# Mutations in a nanobody designed against a Pseudomonas VapC toxin

The target is a type II toxin-antitoxin system VapC family toxin from an unclassified Pseudomonas.

Target sequence: MVRSLFDTNILIDHLSGRPLAEQVIHAAHRPMISLITYMEVLVGAGDAKEADTLRHWMGQQFEVVPVSLDIAHEAVLLRQQRRIKLPDAIIWASARLAGAVLVTRNTKDFPETELGVRVQYHL

Starting nanobody, numbered sequentially along the chain: EVQLVESGGGLVQPGRSLTLSCAASGFISSINVAGWYRQAPGKQRELVAAIQDDEPNYADSVKGRFTISRDNAKNSIYLQMNSLRPEDTALYYCAALDLDYKGRLYWGQGTQVTVSS

Predicted complex (target, then binder):
């Protein structure tokens, strides 16, 4: 089974109650997120109780991929080659180095024409 | 090391069919994320078809005419090309991600497909 690494927008969709996001997360084999996604979700917490709830949920649902130097080097190359923002480059590099397919809705920054990028739903 | 070897290209008349094959060799355990790209002279390489975890997707220009498939026992992928048109003329490349070895991307050498009268 191919592992999936989810872009931040997929988690935001799930937290907003979107059934398609919940479905794709539940169907995934050993799902992952980047440390950047972990941080971006927590930035959106309104208080410490919500932050604790989100940390617990992400820790139970996903393997969180830290930013190693190998991931950092790949992210620099992606930023230089693709004109994408550094946070997105780190997310993409995390998927590549973790051996996962990047699942996203953001085809502007993550083209479906790339092997290892997958769009499983549209809003 | 992983090598991808394409075969099946050639010269065909418009409206005919070809099947391209791509065999993976070396230490790759499976080709779960793989696809076909093509590059016509003077143009950028473009995705034709991909298969990722048994789900295919296609470029709009080939939908309904081309079919990608995978045979895990032979560590191979195929591209069935029907109703070929002159604009399908290109060098066709197989590509695969080796997810077991940190997602390395491998490319074949290419096989030429020429569609002309």
């Amino acid at each position: 089974m191919v592992r999936s690494l989810f872009d931040t927008n997929i988690l935001i969709d799930h937290l907003s109650g979107r059934p398609l996001a919940e479905q794709v997360i539940h169907a995934a084999h050993r799902p992952m997120i980047s440390l950047i996604t972990y941080m971006e979700v927590l930035v959106g917490a309104g208080d410490a109780k919500e932050a604790d709830t989100l940390r617990h949920w992400m820790g139970q649902q996903f393997e969180v991929v830290p930013v190693s130097l190998d991931i950092a080097h790949e992210a620099v190359l992606l930023r230089q080659q693709r004109r994408i923002k550094l946070p997105d480059a780190i997310i993409w590099a995390s998927a590549r180095l973790a051996g996962a397919v990047l699942v996203t809705r953001n085809t502007k920054d993550f083209p479906e024409t790339e092997l290892g990028v997958r769009v499983q739903y549209h809003l | 090391e992983v090598q991808l070897v394409e075969s099946g290209g050639g010269l065909v008349q418009p409206g005919r069919s070809l099947t391209l094959s791509c065999a993976a060799s070396g230490f790759i355990s499976s080709i779960n994320v793989a696809g076909w790209y093509r590059q016509a002279p003077g143009k950028q390489r473009e995705l034709v078809a991909a298969i990722q975890d048994d789900e295919p997707n296609y470029a709009d220009s080939v939908k309904g005419r081309f079919t990608i498939s995978r045979d895990n026992a032979k560590n191979s992928i195929y591209l069935q090309m029907n109703s070929l048109r002159p604009e399908d003329t290109a060098l066709y490349y197989c590509a695969a991600l080796d997810l077991d070895y940190k997602g390395r991307l491998y490319w074949g050498q290419g096989t030429q497909v020429t569609v002309s009268s």

All structures and binding outcomes here come from prediction, and none has been measured.

1. Gln52Asp changes a residue in the binder's CDR2 that hydrogen-bonds to the backbone of target Gly116 and Val117. The mutation is predicted to destabilize the complex strongly, and the starting design remains the current lead. The variant cannot be placed reliably on the target. Aspartate is shorter than glutamine and cannot donate a side-chain hydrogen bond, so it probably loses the backbone contacts with nothing in this sequence to compensate.

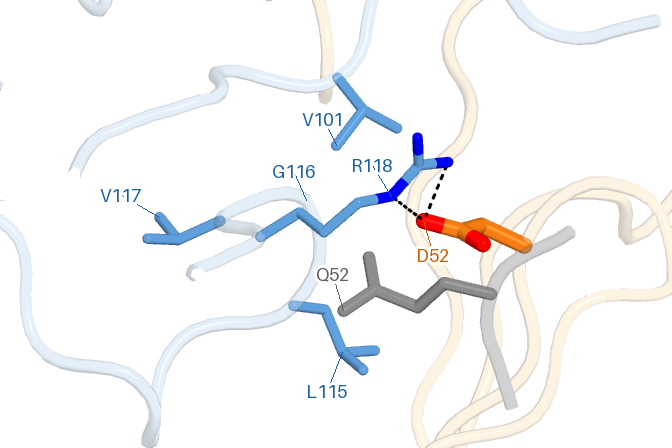
Gln52Asp beside target Gly116, Val117 and Arg118, with the old side chain in gray, the new one in orange and target residues in blue. Throughout, dashed lines are the polar contacts of just the one model drawn; only those that persist from model to model count as bonds in the text.

2. Gln52Asp + Asn57His pairs the same mutation with another in CDR2, where Asn57 only grazes target Glu112. Together they are predicted to destabilize the complex severely. Again no dependable binding mode emerges. Histidine evidently does not rescue the aspartate, though its own effect cannot be separated out.

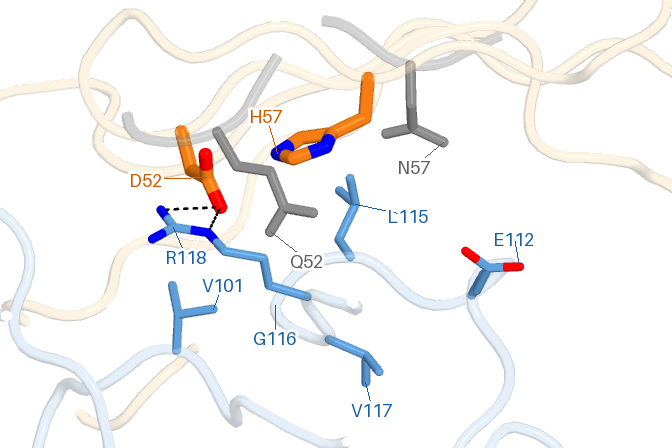
Gln52Asp + Asn57His with target Glu112, Gly116, Val117 and Arg118.

3. Val33Leu lengthens a CDR1 side chain that rests against target Val2 and Leu115. The prediction is a large destabilization of the complex. There is no trustworthy structure to inspect, but both residues are hydrophobic, so shape is the likely problem: leucine may not fit where the compact valine sits.

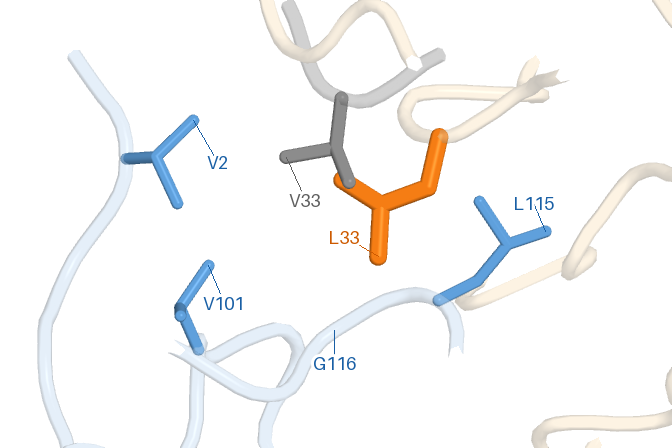
Val33Leu near target Val2, Val101 and Leu115.

4. Leu97Trp puts an indole ring in the binder's CDR3, replacing a leucine that contacts target Leu115. This is predicted to destabilize the complex greatly, and the nanobody's position becomes uncertain. Binder Val33 and Tyr37 also gather around target Leu115, which probably leaves too little room for tryptophan.

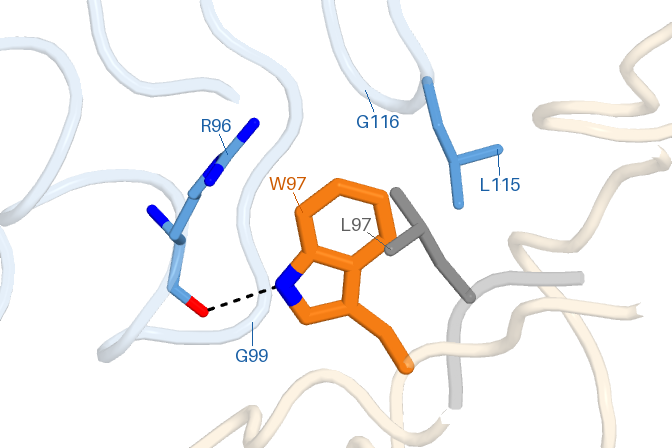
Binder Leu97Trp with target Arg96, Gly99 and Leu115.

5. Glu55Tyr replaces a CDR2 glutamate that lies against target Arg118 and forms a salt bridge with it. The mutation is predicted to stabilize the complex, and the variant becomes the current lead. Tyr55 gives up the salt bridge but stays against Arg118. An aromatic ring offers arginine a broad surface and possibly a cation-pi interaction, which may be worth more here than the charge pair.

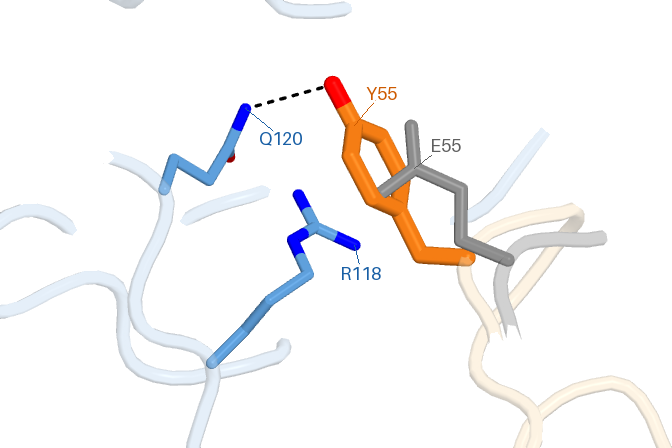
Glu55Tyr alongside target Arg118 and Gln120.

6. Gly35Ser + Asn57Asp alters two binder residues with marginal contacts, Gly35 in CDR1 near target Leu115 and Asn57 near target Glu112. Relative to the new lead, the pair is predicted to destabilize the complex strongly. No convincing arrangement is found. Serine may crowd a site suited to glycine, or aspartate may be repelled by Glu112, but this variant cannot distinguish the two.

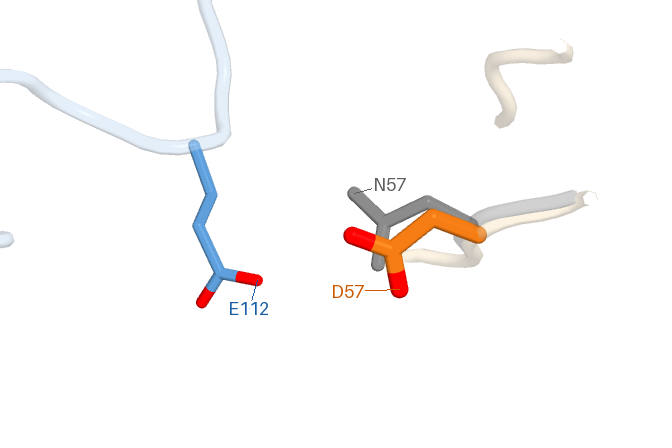
Asn57Asp near target Glu112, with the variant overlaid on the earlier design's pose.

7. Leu97Val + Lys102Glu makes two changes in CDR3. In the current lead, binder Leu97 touches target Leu115, while binder Lys102 lies along the target's own Leu97 and forms a salt bridge with target Asp70. A severe destabilization is predicted, with no reliable placement of the nanobody. Valine may fall short of Leu115, and glutamate would face a like charge at Asp70. Either could be responsible.

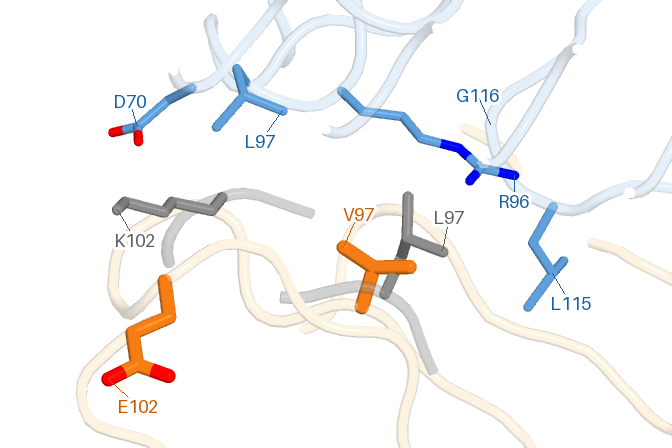
Binder Leu97Val + Lys102Glu, overlaid on the earlier design's pose, with target Asp70, Leu97 and Leu115.

8. Ala34Tyr + Tyr55Met enlarges a CDR1 alanine that only brushes target Leu115 and replaces the ring lying on target Arg118. The combination is predicted to destabilize the complex and is dropped. Met55 hydrogen-bonds to Arg118 through its backbone, without the tyrosine's packing. Binder Gln52 loses its bonds to target Gly116 and Val117 and touches target Val2, while binder Leu47 picks up target Leu115. The interface seems to have shifted, and either mutation could have moved it.

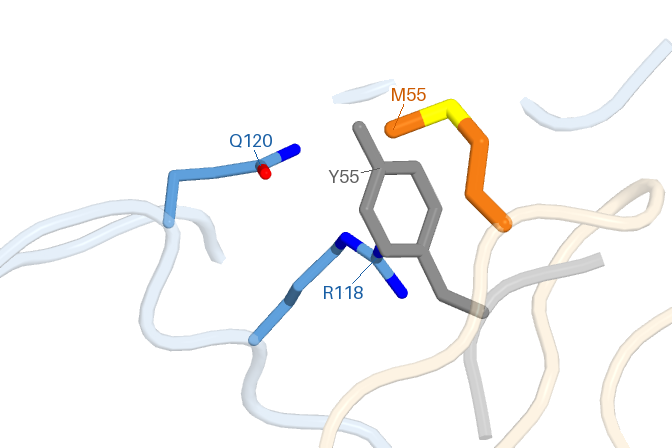
Tyr55Met with target Arg118 and Gln120.

9. Ala34Met changes only that alanine, on the fringe of target Leu115. It is predicted to destabilize the complex greatly, leaving no credible binding mode. So faint an original contact does not explain the loss. This position usually faces into a nanobody's core, so added bulk might displace neighbours such as binder Val33.

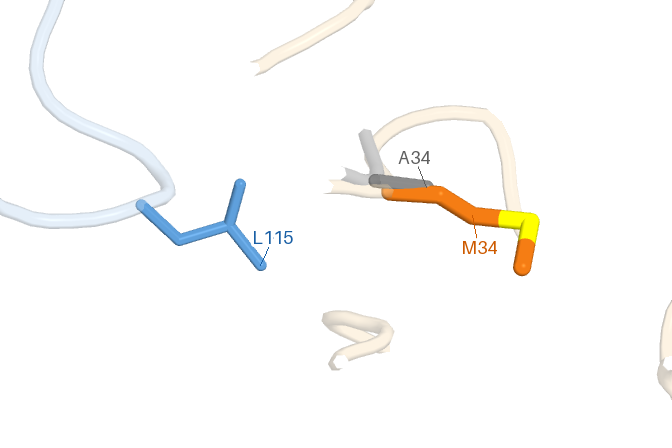
Ala34Met and target Leu115.

10. Asn32Gln + Gln52Asp lengthens a CDR1 residue touching target Val2 and replaces the glutamine bonded to the backbone of target Gly116 and Val117. The pair is predicted to stabilize the complex, and both mutations join Tyr55 in the current lead. Gln32 keeps the Val2 contact, while Asp52 meets target Val101 and forms a salt bridge with target Arg118. Binder Asp53 also reaches target Met1, and binder Tyr55 reaches target Gln120. The aspartate that fared so poorly in the starting design may now supply the charge partner that Arg118 lost with Glu55. However, Gln32 arrives at the same time, so neither mutation can take sole credit.

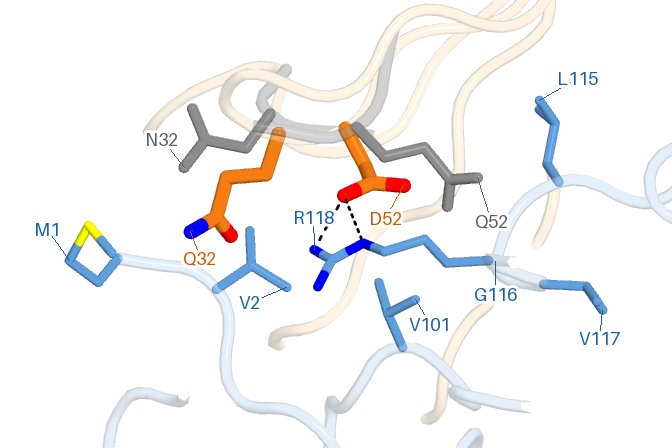
Asn32Gln + Gln52Asp with target Met1, Val2, Val101 and Arg118.

11. Asp53Phe replaces a CDR2 aspartate that sits against target Met1 and Val2 and hydrogen-bonds to the Val2 backbone. The complex is predicted to be strongly destabilized, and its geometry is no longer well defined. Although the neighbouring target side chains are hydrophobic, phenylalanine cannot keep the hydrogen bond and may be too large to lie beside the N-terminus.

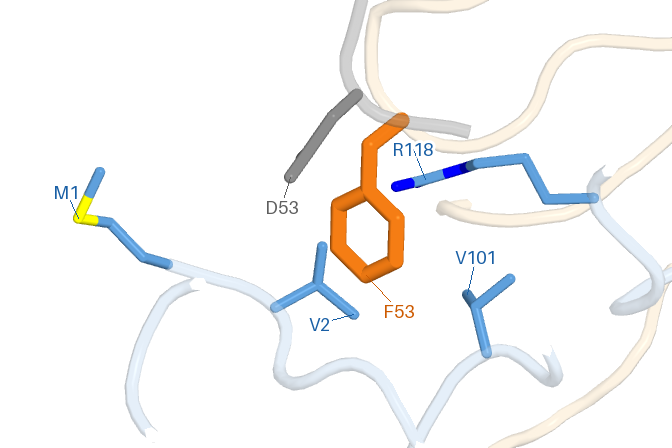
Asp53Phe beside target Met1 and Val2.

12. Asn57Lys exchanges a binder asparagine that, in the current lead, hydrogen-bonds to the backbone of target Glu112. Lysine is predicted to stabilize the complex and is carried forward. It bonds to the backbone of target Glu112, Glu114 and Val117, although binder Tyr55 loses its packing and hydrogen bond with target Gln120. The long side chain probably sets its positive amino group among the loop's carbonyl oxygens, more than repaying that loss.

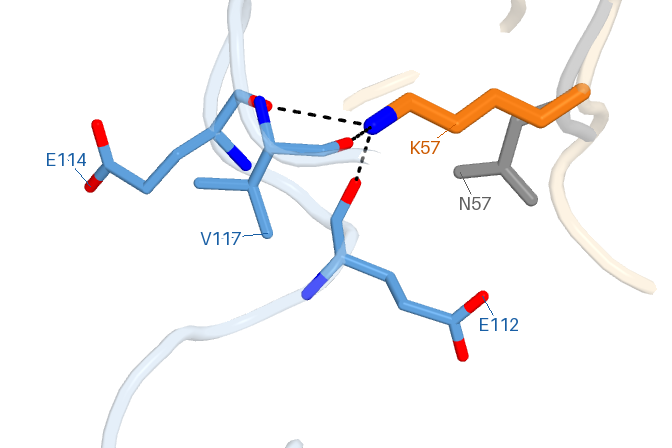
Asn57Lys with target Glu112, Glu114 and Val117.

13. Asp52Phe swaps out the binder aspartate that touches target Val101 and pairs with target Arg118. The predicted result is a large destabilization of the complex. Phe52 contacts target Val101 and Leu115, but the salt bridge is gone, binder Tyr55 leaves Arg118, and binder Lys57 loses its bond to target Glu114. The added hydrophobic contact apparently cannot make up for disrupting this CDR2 network.

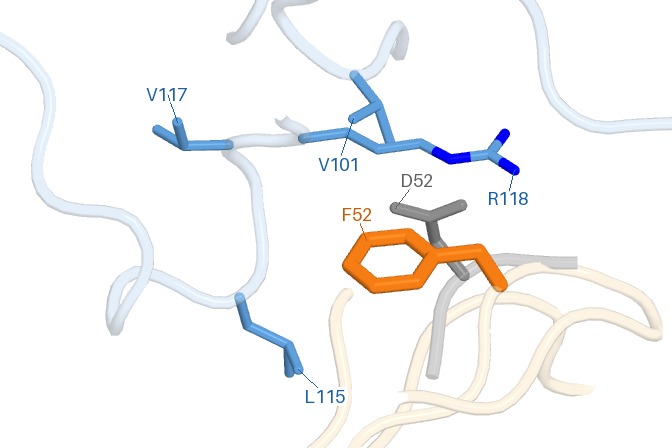
Asp52Phe among target Val101, Leu115 and Arg118.

14. Ala34Met is now made in the current lead, where the binder alanine still scarcely reaches target Leu115. It is predicted to destabilize the complex, so alanine stays. Met34 makes no more of Leu115 than alanine does. Meanwhile binder Asp52 loses target Val101, and binder Tyr55 regains target Gln120. These changes elsewhere suggest that bulk at position 34 acts indirectly, by altering how CDR2 sits.

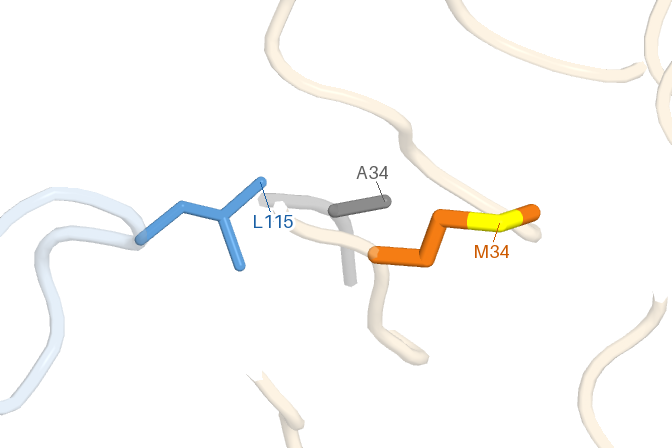
Ala34Met shown with target Leu115.

15. Leu105Glu introduces a charge in CDR3, in place of a leucine that has only a glancing contact with target Leu115. The predicted stability of the complex is essentially unchanged, and the mutation is not kept. Glu105 forms a salt bridge with target Arg96 but also comes close to target Glu114, so attraction and repulsion plausibly cancel.

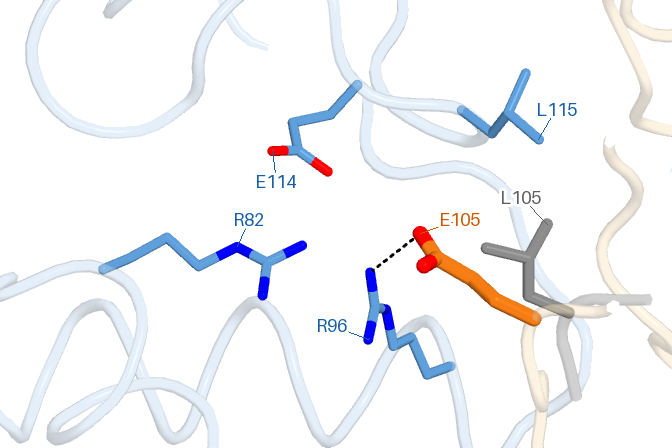
Leu105Glu with target Arg82, Arg96, Glu114 and Leu115.

16. Ala34Thr + Leu99Ile alters the binder alanine at the edge of target Leu115 and a CDR3 leucine that rests on target Val2 and Gly99. This variant is predicted to destabilize the complex, and the current lead stands. Thr34 still only skims Leu115, and Ile99 keeps the leucine's partners, so the contacts do not account for the result.

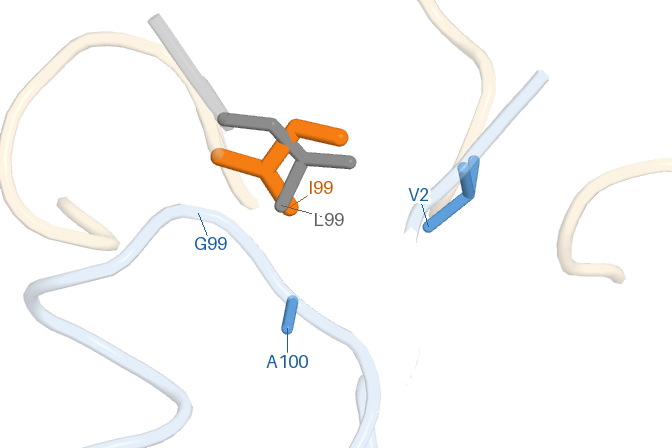
Leu99Ile near target Val2, Gly99 and Ala100.

17. Asp53Leu + Lys57Asn replaces the binder aspartate holding target Met1 and Val2 and reverts the lysine bonded to the backbone of target Glu112, Glu114 and Val117. The mutations are predicted to destabilize the complex severely, and no reliable structure results. Asparagine has already compared unfavorably with lysine at position 57. Leucine at 53 probably adds to the cost because, like phenylalanine, it cannot keep the hydrogen bond to Val2.

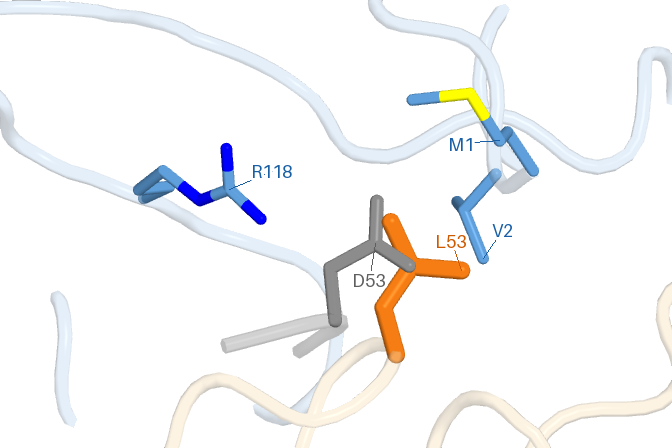
Asp53Leu with target Met1, Val2 and Arg118.

18. Leu99Ile alone changes the branching of the binder side chain lying on target Val2 and Gly99. It is predicted to leave the complex about as stable as before and is not adopted. Ile99 keeps Gly99 but loses Val2, while binder Gln32 trades its packing against Val2 for a hydrogen bond to that residue's backbone. Since isoleucine is tolerated by itself, Ala34Thr is the likelier cause of the loss in variant 16.

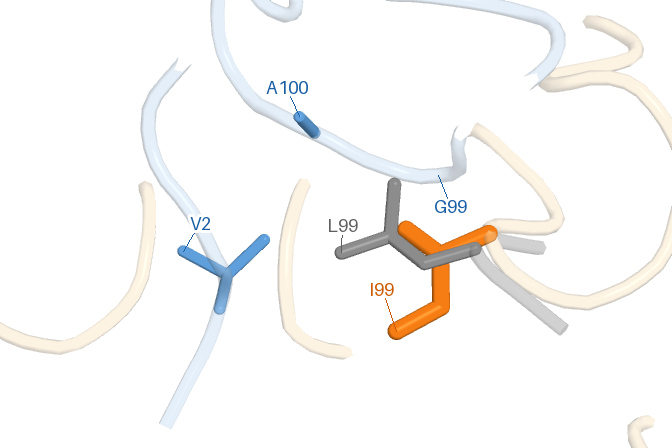
Leu99Ile with target Val2, Gly99 and Ala100.

The best design overall is variant 12, which carries Asn32Gln + Gln52Asp + Glu55Tyr + Asn57Lys. It is predicted to form a much more stable complex than the starting nanobody, with moderate confidence in the modelled interface.

Final sequence: EVQLVESGGGLVQPGRSLTLSCAASGFISSIQVAGWYRQAPGKQRELVAAIDDDYPKYADSVKGRFTISRDNAKNSIYLQMNSLRPEDTALYYCAALDLDYKGRLYWGQGTQVTVSS

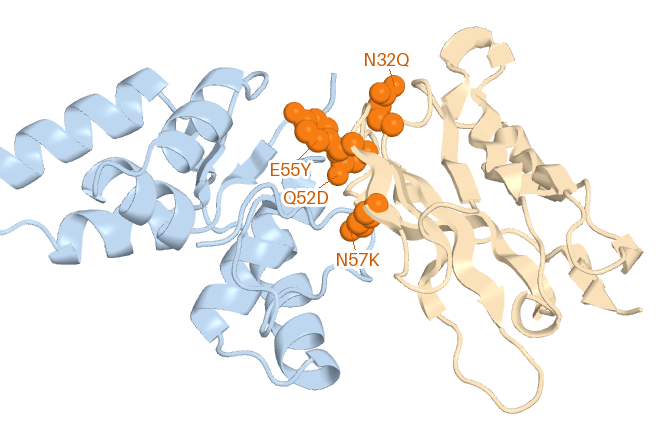
The whole final complex, with the target in pale blue, the binder in pale orange and the side chains that differ from the start as orange spheres.

Against this target, the predictions favor a binder whose CDR2 engages target Arg118 and the backbone of the loop just before it. That means an aromatic tyrosine at binder position 55 lying on the arginine, a lysine at 57 donating hydrogen bonds to the loop, and an aspartate at 52 supplying the salt bridge. The aspartate depends on context, being favored only in designs that also have Gln32 and Tyr55. At position 53, the preference is for a short hydrogen-bonding residue, aspartate, against the target's N-terminus.

The hydrophobic contacts appear to need a close fit. Binder Val33, Tyr37 and Leu97 surround target Leu115, and the framework residues Tyr37 and Leu47 hold target Thr113. Binder Gln32 and Leu99 cover target Val2, with isoleucine an acceptable substitute at 99. CDR3 also engages the target's helices, through the salt bridge from Lys102 to target Asp70 and a backbone hydrogen bond from Gly103 to target Arg96, though neither is tested in isolation.

The predictions argue against enlarging binder Val33, Ala34 or Leu97, and against bulky hydrophobic residues at 52 or 53. They also give no support to placing acidic side chains near target Asp70, Glu112 or Glu114: the variants that do so are at best neutral, even when a new salt bridge forms.